# A nanobody against a glyoxalase-like domain, substitution by substitution

A glutamate stands out in the binding site of this glyoxalase-like domain-containing protein: it places a negative charge on a loop directly after two prolines and a glycine. The starting nanobody meets it with arginines, while also reaching a glutamine-glycine loop and a stretch bearing proline, leucine and histidine.

Target sequence: MHRSRVSTVLIDVPREQASRSAQFWAGALGVRADSPPGEPQYVTLHGALPGLVTAVQALEEGEARYHLDIETDDVDAEVERLVGLGAVEESSWQGCRTLRVPGGQLVCVIPLHSDPDEFAARATSWP

Starting nanobody: QVQLQESGGGLVQAGGSLRLSCAASGNIPSYYRMGWYRQAPGKEREFVAAIYYDGSTNYADSVKGRFTISRDNAKNTVYLQMNSLKPEDTAVYYCASRFGEYWGQGTQVTVSS

The predicted pose of the binder on its target:
């Protein structure tokens, strides 16, 4: 038994477009935007989607896209569950597991990072 | 509400060492990333070090080779070992979650020349 929820929306853009994209989205959504100290590849769009972290991510390679993070209290179990539904694991980085799902999109499975009450209120339990 | 409490600050001479601790009250959901930050008087808060769920770490260039971040999950505590301290390291040091959802109250580190 484990739990998971969508926690984060990433707006992925080529590195050379990241500054312009972040300015566009901050203006379009009317939100404050800044980078976490020490992580300039991310620009957080504060409060853009209620209950979710929303950020622009500068890509070193690849085309502009969106992806979601799935937050879970058991990374291995959630990856196994998604693979059973047809996802293919492609990589991992800093404890995040990146999967490609049917349709070609990316999902990152990540450990807990939300307020415990928010996670408990929004997460789905899996057998 | 989850709270973070820093400790271990103090006055030390240049070349000395300190170990800072960040203890969490209650269960912290920030296993993904915890970090140390610092703010000197009249300056903006800056990143010092981070530790991720898989144990990987990231450091600001100004502290690489001198500071080491670690954690003890059984004690729900994150540490910053600061060696070869310089007067430039004088600041209030904070622990915090990745996006600033939880901040500690800070601990003063003063390095005298």
């Amino acid at each position: 038994m484990h739990r998971s929820r969508v926690s984060t929306v990433l707006i992925d853009v080529p590195r050379e477009q990241a500054s312009r994209s972040a300015q566009f989205w901050a203006g379009a959504l009317g939100v404050r935007a800044d980078s976490p100290p020490g992580e300039p590849q991310y620009v957080t769009l504060h409060g853009a989607l209620p209950g979710l972290v929303t950020a622009v991510q500068a890509l070193e390679e690849g085309e502009a896209r969106y992806h979601l993070d799935i937050e879970t209290d058991d990374v291995d179990a959630e990856v196994e569950r998604l693979v059973g539904l047809g996802a293919v694991e492609e990589s991992s980085w800093q404890g995040c597991r990146t999967l490609r799902v049917p349709g070609g999109q990316l999902v990152c499975v990540i450990p807990l990072h939300s307020d415990p009450d928010e996670f408990a209120a929004r997460a789905t339990s899996w057998p | 509400q989850v709270q973070l409490q820093e400790s271990g600050g103090g006055l030390v001479q240049a070349g000395g060492s300190l170990r800072l601790s960040c203890a969490a009250s209650g269960n912290i959901p920030s296993y993904y990333r915890m970090g140390w930050y610092r703010q000197a008087p009249g300056k903006e808060r800056e990143f010092v070090a981070a530790i991720y769920y898989d144990g990987s770490t990231n450091y600001a260039d100004s502290v690489k080779g001198r500071f080491t971040i670690s954690r003890d999950n059984a004690k729900n505590t994150v540490y910053l070992q600061m060696n070869s301290l310089k007067p430039e390291d004088t600041a209030v040091y904070y622990c915090a979650s990745r996006f600033g959802e939880y901040w500690g109250q800070g601990t003063q580190v003063t390095v005298s020349s």

All structures and effects here are computed by a model that predicts and rates the interface, and none is confirmed by experiment. Numbering runs sequentially along each chain and follows no antibody scheme.

At the start, Tyr32 in the binder's CDR1 lies against target Cys96 and Pro111 and forms a main-chain hydrogen bond with target Leu112. CDR2 covers target Gln94 and Gly95. Binder Arg33 and Arg98 pair with the target's glutamate, Glu39, and framework residues Tyr37 and Phe47 rest on the same loop. Every substitution is in the binder, and each variant is compared with the baseline, the best design so far.

## 1. Gly100Thr and Tyr102Lys

Predicted affinity increases with Gly100Thr and Tyr102Lys, both in CDR3. Position 100 has no stable target contact before or after, and the lysine gives up the tyrosine's packing against target Asp115. The gains appear in CDR1, where Tyr31 now meets target Leu112 and Tyr32 meets target Gln94. The benefit may be indirect, perhaps because threonine restricts a loop that glycine leaves flexible, but neither substitution is tested alone. Both enter the baseline.

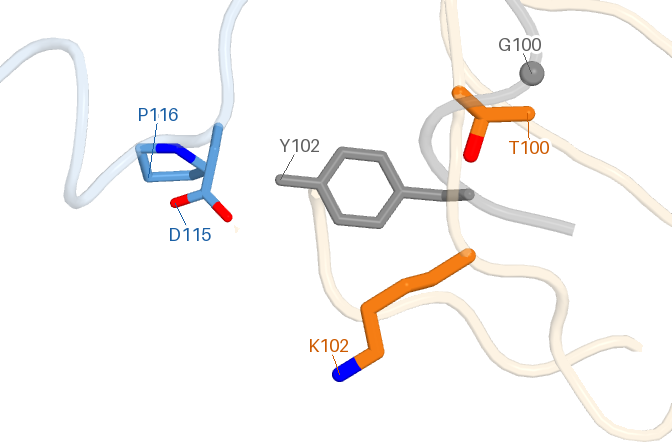
Tyr102Lys and Gly100Thr near target Asp115 and Pro116, with old side chains gray, new ones orange and target residues blue. Each close-up shows one of several predicted models, with close polar atoms joined by dashes; the text follows the consensus of the predictions, so the two can differ.

## 2. Asp54Ser and Ser97Asp

Combining Asp54Ser with Ser97Asp makes predicted binding far weaker, and the nanobody can no longer be placed reliably. In the baseline, Asp54 of CDR2 lies against target Gln94 and hydrogen-bonds to its backbone, while Ser97 of CDR3 only grazes target His113. Serine may be too short to keep that bond, or the new carboxylate may be costly to bury. Neither is kept.

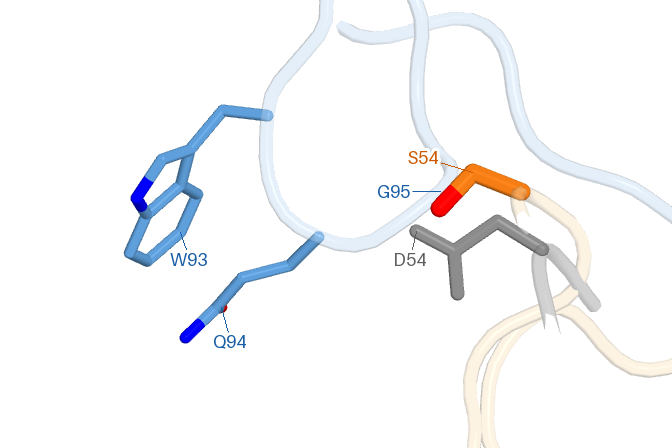
Asp54Ser beside target Trp93, Gln94 and Gly95.

## 3. Tyr31Phe and Tyr53Ser

Together, Tyr31Phe and Tyr53Ser are predicted to be harmless, with no clear gain. Phe31 in CDR1 keeps the contact with target Leu112 and adds target Pro116. In CDR2, Tyr53 lies against target Val75, Gly95 and Pro111, whereas serine merely brushes Gln94, Gly95 and Pro111. Binder Tyr32 and Asp54 both gain target Gly95, although Tyr32 leaves target Gln94 and Ile110. Gains and losses seem to cancel, and the baseline stands.

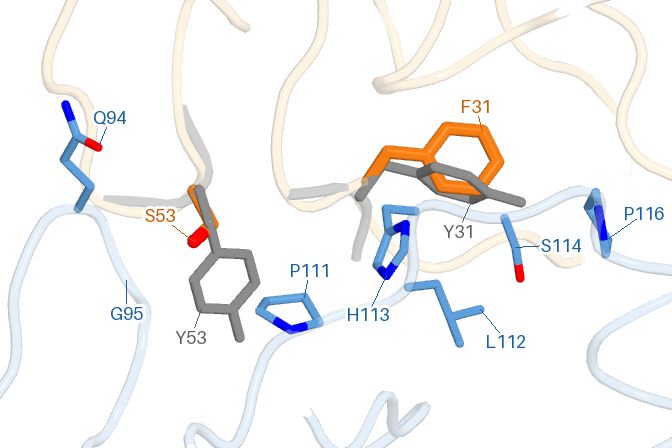
Tyr31Phe and Tyr53Ser with target Gln94, Gly95, Pro111, Leu112 and Pro116.

## 4. Tyr31Phe

With Tyr31Phe alone, predicted affinity decreases. The ring still rests on target Leu112 but finds no new partner, and in CDR3 Arg98 loses its hydrogen bond and packing with target Tyr42. The contacts do not show how removing a hydroxyl in CDR1 leads to that loss. The substitution is dropped. Since variant 3 differs only by Tyr53Ser and fares better, the serine appears to help in that setting.

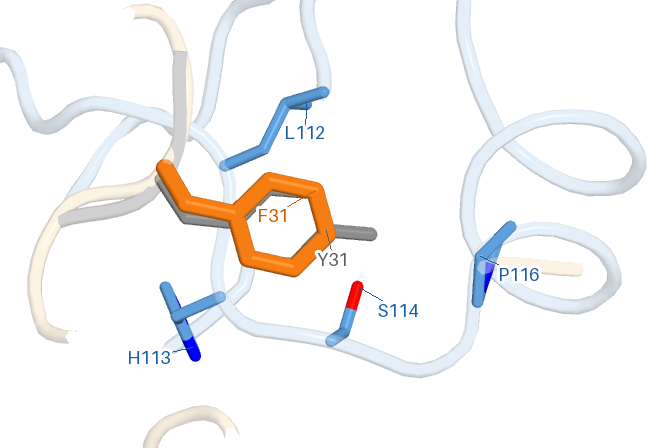
Tyr31Phe beside target Leu112, His113, Ser114 and Pro116.

## 5. Tyr53Ser and Lys102Tyr

Tyr53Ser with the reversion Lys102Tyr gives stronger predicted binding. Tyr102 recovers its packing against target Asp115, while the serine again replaces a ring's broad contact with a light touch near target Gly95 and Pro111. Binder Arg33 and Tyr37 gain hydrogen bonds to the backbone of target Gly38 and Pro37, respectively, and binder Tyr32 shifts from target Gln94 to Gly95. Binder Arg98 loses its salt bridge to target Glu39 and its packing on target Tyr42.

A smaller residue at 53 may let the nanobody settle differently, though the restored tyrosine could share the credit. The new baseline carries Tyr53Ser and Gly100Thr.

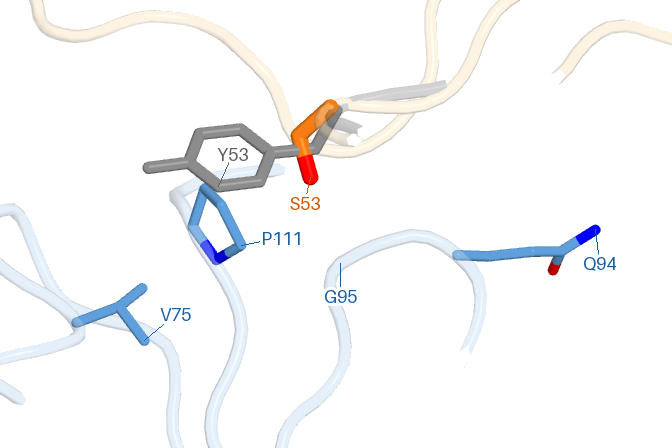
Tyr53Ser among target Val75, Gln94, Gly95 and Pro111.

## 6. Asp54Tyr and Arg98Met

The pair Asp54Tyr and Arg98Met is predicted to be very harmful, and no trustworthy complex emerges. In this baseline, binder Arg98 forms a salt bridge with target Asp69, hydrogen-bonds to target Tyr42 and lies against target His113. Methionine can imitate the arginine's hydrocarbon stem but not its charged tip. Tyrosine at 54 probably also forfeits the bond to the backbone of target Gln94. Either loss could explain the result, and both substitutions are discarded.

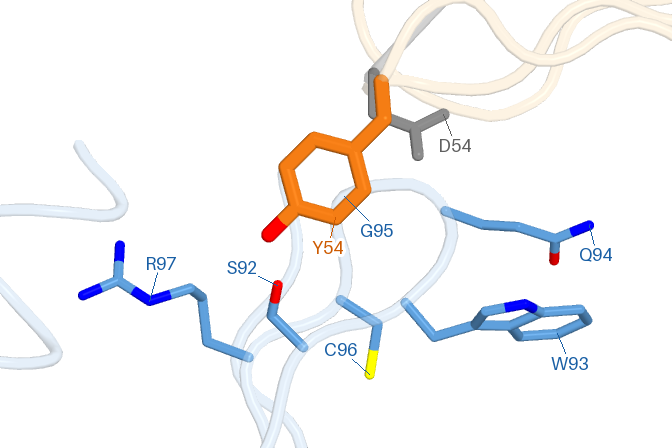
Asp54Tyr, laid onto the earlier design's pose, beside target Ser92 through Arg97.

## 7. Tyr32Ser and Asp54Tyr

Predicted affinity decreases sharply when Tyr32Ser accompanies Asp54Tyr, and the binding geometry becomes uncertain. Binder Tyr32 ordinarily covers a largely nonpolar patch formed by target Gly95, Cys96, Ile110 and Pro111. Serine could in principle keep the main-chain bond to target Leu112, but is too small to fill that patch. Its share of the loss cannot be separated from that of Asp54Tyr. The baseline is unchanged.

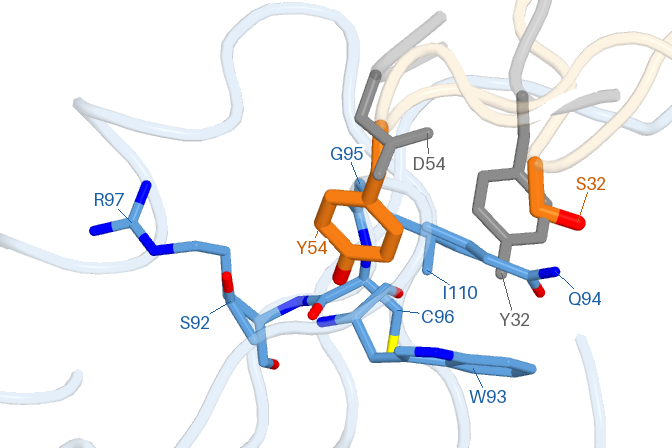
Tyr32Ser and Asp54Tyr, laid onto the earlier design's pose, with target Gln94, Gly95, Cys96 and Ile110.

## 8. Pro29Arg and Tyr102Ala

Predicted binding is much weaker with Pro29Arg and Tyr102Ala. Pro29 in CDR1 sits against target Asp73 and Leu112, and Tyr102 against target Asp115, but neither replacement holds a lasting contact. The arginine thus makes no use of the nearby acid. Binder Arg98 regains target Glu39, yet binder Arg33, Tyr37 and Ser97 all lose hydrogen bonds to the target backbone, which suggests a shift across the interface. The variant is set aside.

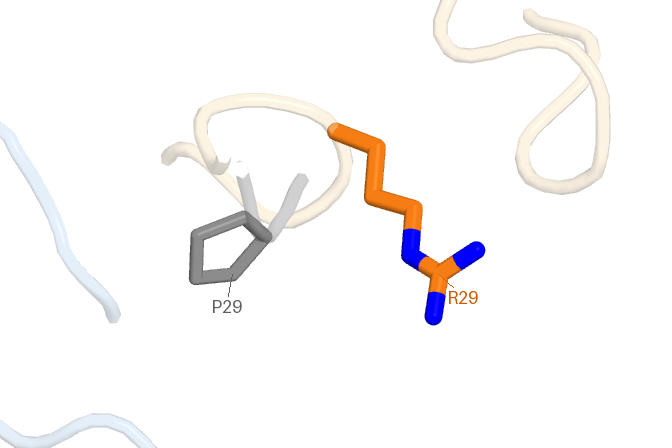
Pro29Arg, with the old binder laid onto the new pose and no target residue close enough to be drawn.

## 9. Ile28Val and Ser56Leu

Ile28Val and Ser56Leu leave predicted affinity essentially unchanged. In CDR1, valine reaches target Pro116 as isoleucine does. In CDR2, Ser56 skims target Gln94, and leucine likewise only skims Trp93 and Gln94. Both positions seem to lie at the rim, where these changes bury little extra surface. Neither is carried forward.

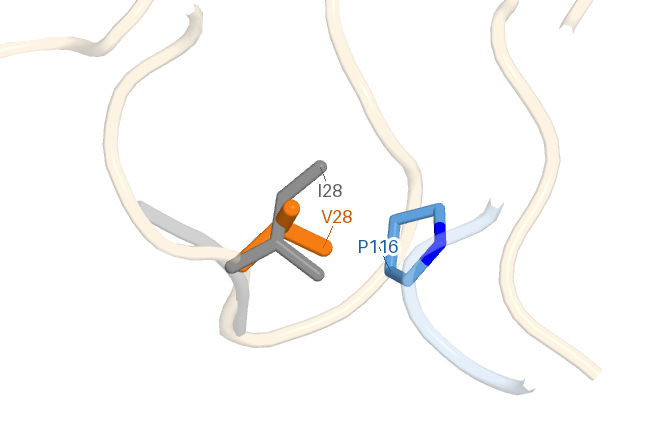
Ile28Val next to target Pro116.

## 10. Tyr31Phe and Tyr32Leu

A large decrease in predicted affinity follows Tyr31Phe and Tyr32Leu. Position 31 keeps target His113 but loses Pro116. Leu32 retains target Gly95, Cys96 and Pro111, but loses Ile110 and the main-chain bond to Leu112. CDR3 loosens too: Ser97 and Arg98 lose contacts with target His113, and Phe99 leaves target Thr8. A new hydrogen bond from binder Tyr102 to the backbone of target Asp115 does not compensate.

The long, flat tyrosine at 32 plausibly holds the two backbones in register better than branched leucine can, although this variant does not isolate it. The baseline stays.

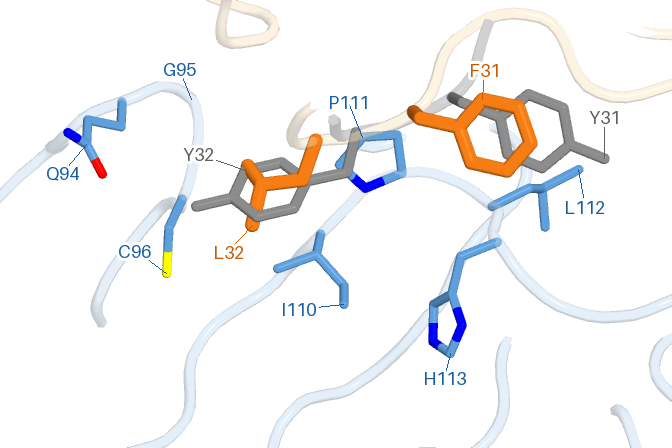
Tyr32Leu and Tyr31Phe with target Gly95, Cys96 and Ile110 through His113.

## 11. Asp54Gly and Ser56Gly

Asp54Gly with Ser56Gly is predicted to be strongly harmful, leaving no dependable placement on the target. Ser56 has little contact to lose, whereas Asp54 fits against target Gln94 and Gly95 and bonds to the Gln94 backbone. Besides removing those side chains, the glycines may make CDR2 more flexible and so more costly to order. They are not retained.

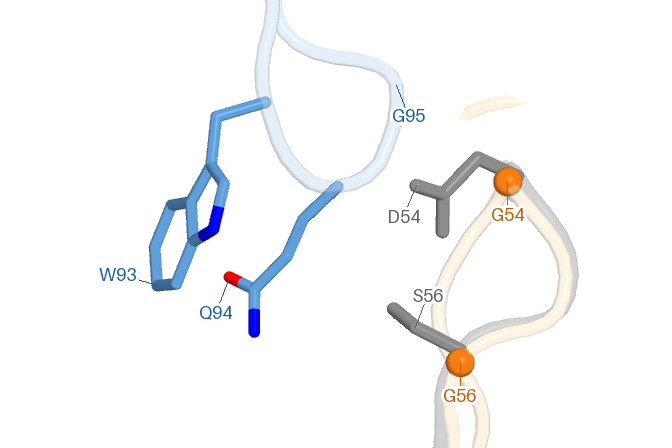
Asp54Gly and Ser56Gly, laid onto the earlier design's pose, near target Trp93, Gln94 and Gly95.

## 12. Tyr31Asn and Glu101Asp

With Tyr31Asn and Glu101Asp, predicted binding is far weaker and the complex is poorly defined. The baseline's Tyr31 lies against target His113 and Pro116, ring-shaped partners that a small polar amide would probably cover poorly. Glu101 in CDR3 has only marginal contact with target Val53, but its shortening may also contribute. The baseline keeps both of its residues.

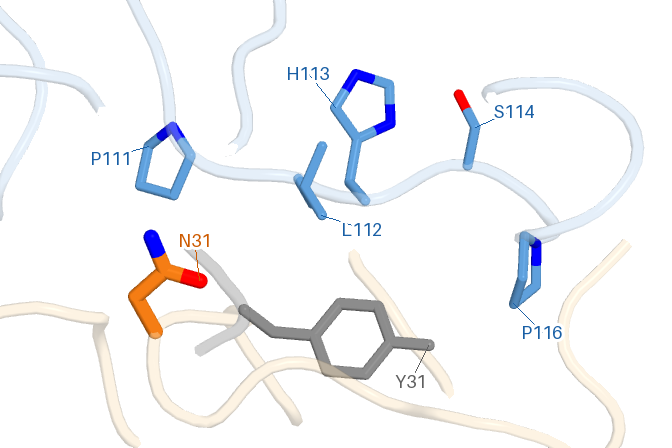
Tyr31Asn beside target Pro111 through Ser114 and Pro116.

## 13. Tyr31Phe

Tyr31Phe, made alone on the present baseline, is predicted to be helpful. Phenylalanine keeps target His113 and Pro116 and adds Leu112, with no losses elsewhere. Without the hydroxyl, the ring presumably fits more closely on this partly nonpolar surface. The substitution joins the baseline.

The same change is predicted to be harmful in variant 4, where the binder has Tyr53 and Lys102 and the ring reaches only target Leu112. Its value therefore seems to depend on how the other loops seat the nanobody. The new baseline also differs from variant 3 only at position 102, which points to an advantage of tyrosine over lysine there.

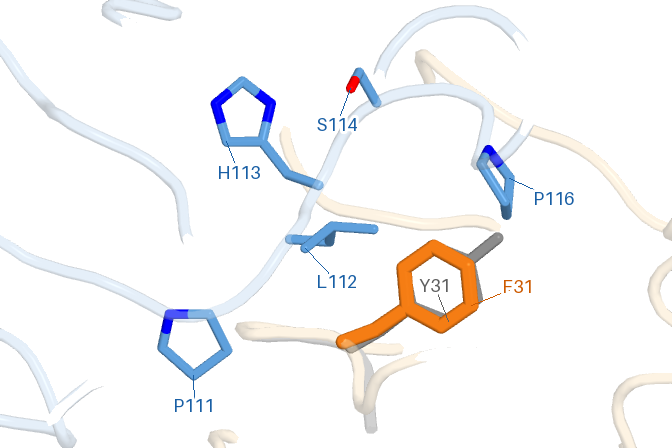
Tyr31Phe with target Pro111, Leu112, His113, Ser114 and Pro116.

## 14. Tyr52Ser and Ser56Pro

Predicted affinity decreases greatly with Tyr52Ser and Ser56Pro, and no convincing binding arrangement remains. Both positions in CDR2 face target Gln94, Tyr52 closely and Ser56 faintly. Serine removes the aromatic surface supporting the glutamine, and proline may distort the loop. The two effects cannot be told apart, and the variant is dropped.

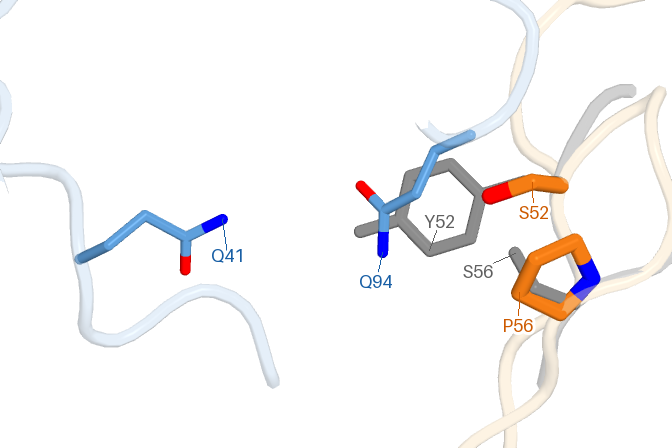
Tyr52Ser and Ser56Pro, laid onto the earlier design's pose, with target Gln41 and Gln94.

## 15. Phe31Lys

Phe31Lys by itself makes predicted binding much weaker, and the nanobody's position becomes unreliable. A flexible, charged chain replaces the ring that spans target Leu112, His113 and Pro116. The likely costs are the loss of a flat packing surface and the partial desolvation of an amine, consistent with the asparagine in variant 12. Phe31 stays.

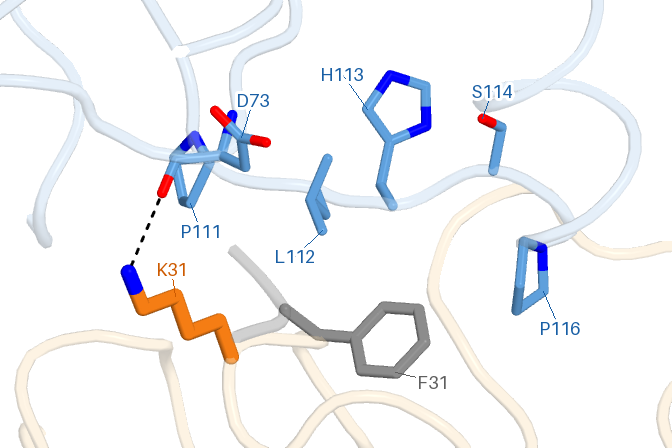
Phe31Lys near target Asp73, Leu112, His113 and Pro116.

## 16. Thr100Leu

The single substitution Thr100Leu is predicted to be very harmful. Threonine only grazes target Pro37 and Glu39, while leucine presses against Pro37. Binder Tyr52 and Tyr102 gain hydrogen bonds to target Glu39 and Asp115, respectively. However, binder Tyr37 loses its bond to the backbone of target Pro37, and in CDR1 Pro29 leaves target Asp73 and Tyr32 leaves target Cys96. The larger side chain may act as a wedge, gaining local contact at the expense of the overall fit. Thr100 is retained.

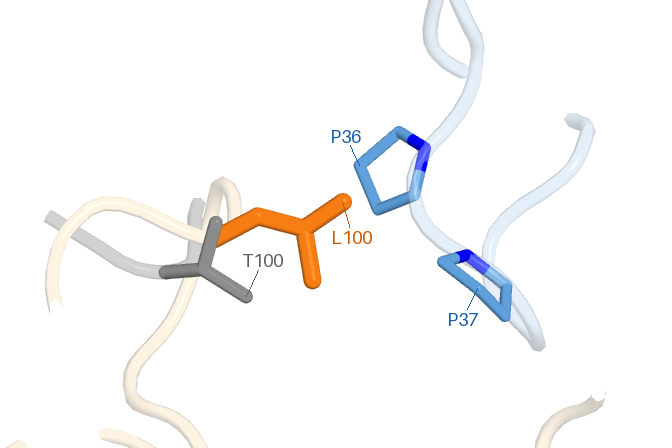
Thr100Leu beside target Pro36 and Pro37.

## 17. Pro29Met and Arg98Phe

Pro29Met and Arg98Phe bring a steep decrease in predicted affinity. Methionine does not keep the proline's contacts with target Asp73 and Leu112. Phe98 still lies against target His113 but cannot form the salt bridge to Asp69 or the hydrogen bond to Tyr42. Binder Ile28 leaves target Pro116, and binder Arg33 and Asp54 lose their bonds to the target backbone, although Tyr102 gains hydrogen bonding to target Asp115. Lost rigidity in CDR1 and lost polar pairing in CDR3 are both plausible causes. The baseline holds.

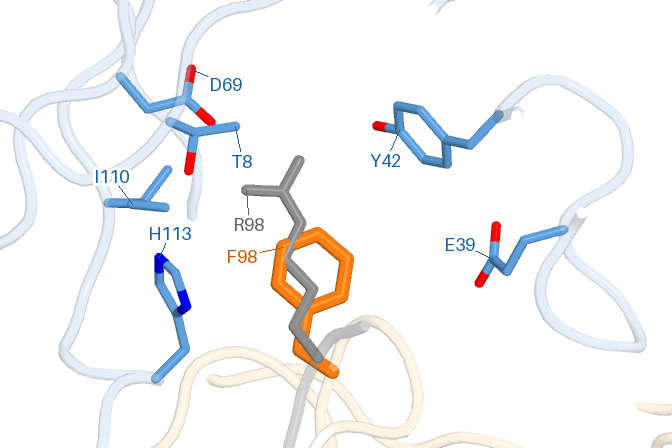
Arg98Phe among target Thr8, Glu39, Tyr42, Asp69, Ile110 and His113.

## The resulting design

The best design is variant 13, whose predicted binding is far stronger than that of the starting nanobody. It carries Tyr31Phe, Tyr53Ser and Gly100Thr, one substitution in each CDR.

Final nanobody: QVQLQESGGGLVQAGGSLRLSCAASGNIPSFYRMGWYRQAPGKEREFVAAIYSDGSTNYADSVKGRFTISRDNAKNTVYLQMNSLKPEDTAVYYCASRFTEYWGQGTQVTVSS

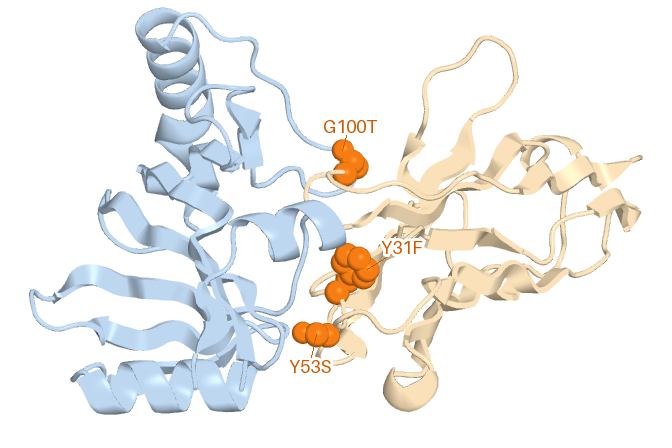
The whole final complex, with the target pale blue, the binder pale orange and the side chains that differ from the start as orange spheres.

## What this target wants from a binder

The predictions favor a CDR1 that lays rings along the target stretch from Ile110 to Pro116. This means proline at 29, tyrosine at 32 with its main-chain bond to target Leu112, and an aromatic residue at 31, preferably phenylalanine once Ser53 and Tyr102 are present.

Around this packing, they favor well-placed polar groups: binder Asp54 at the backbone of target Gln94, binder Arg98 between target Asp69 and Tyr42, and binder Ser97 at the backbone of target His113. Tyrosines at 52 and 102 supply surfaces for target Gln94 and Asp115. Much of this evidence comes from paired substitutions, so individual contributions remain uncertain. Binder Arg33, Tyr37, Phe47 and Phe99 engage the target's Glu39 loop in the modelled complex, but are never varied.

Where contact is light, modest side chains are favored, with serine at 53 and threonine at 100, while valine at 28 and leucine at 56 are tolerated together. The predictions argue most directly against lysine at 31 and the bulk of leucine at 100. They also advise caution in replacing Pro29, Tyr32, Asp54 or Arg98, since every variant that does so has far weaker predicted binding.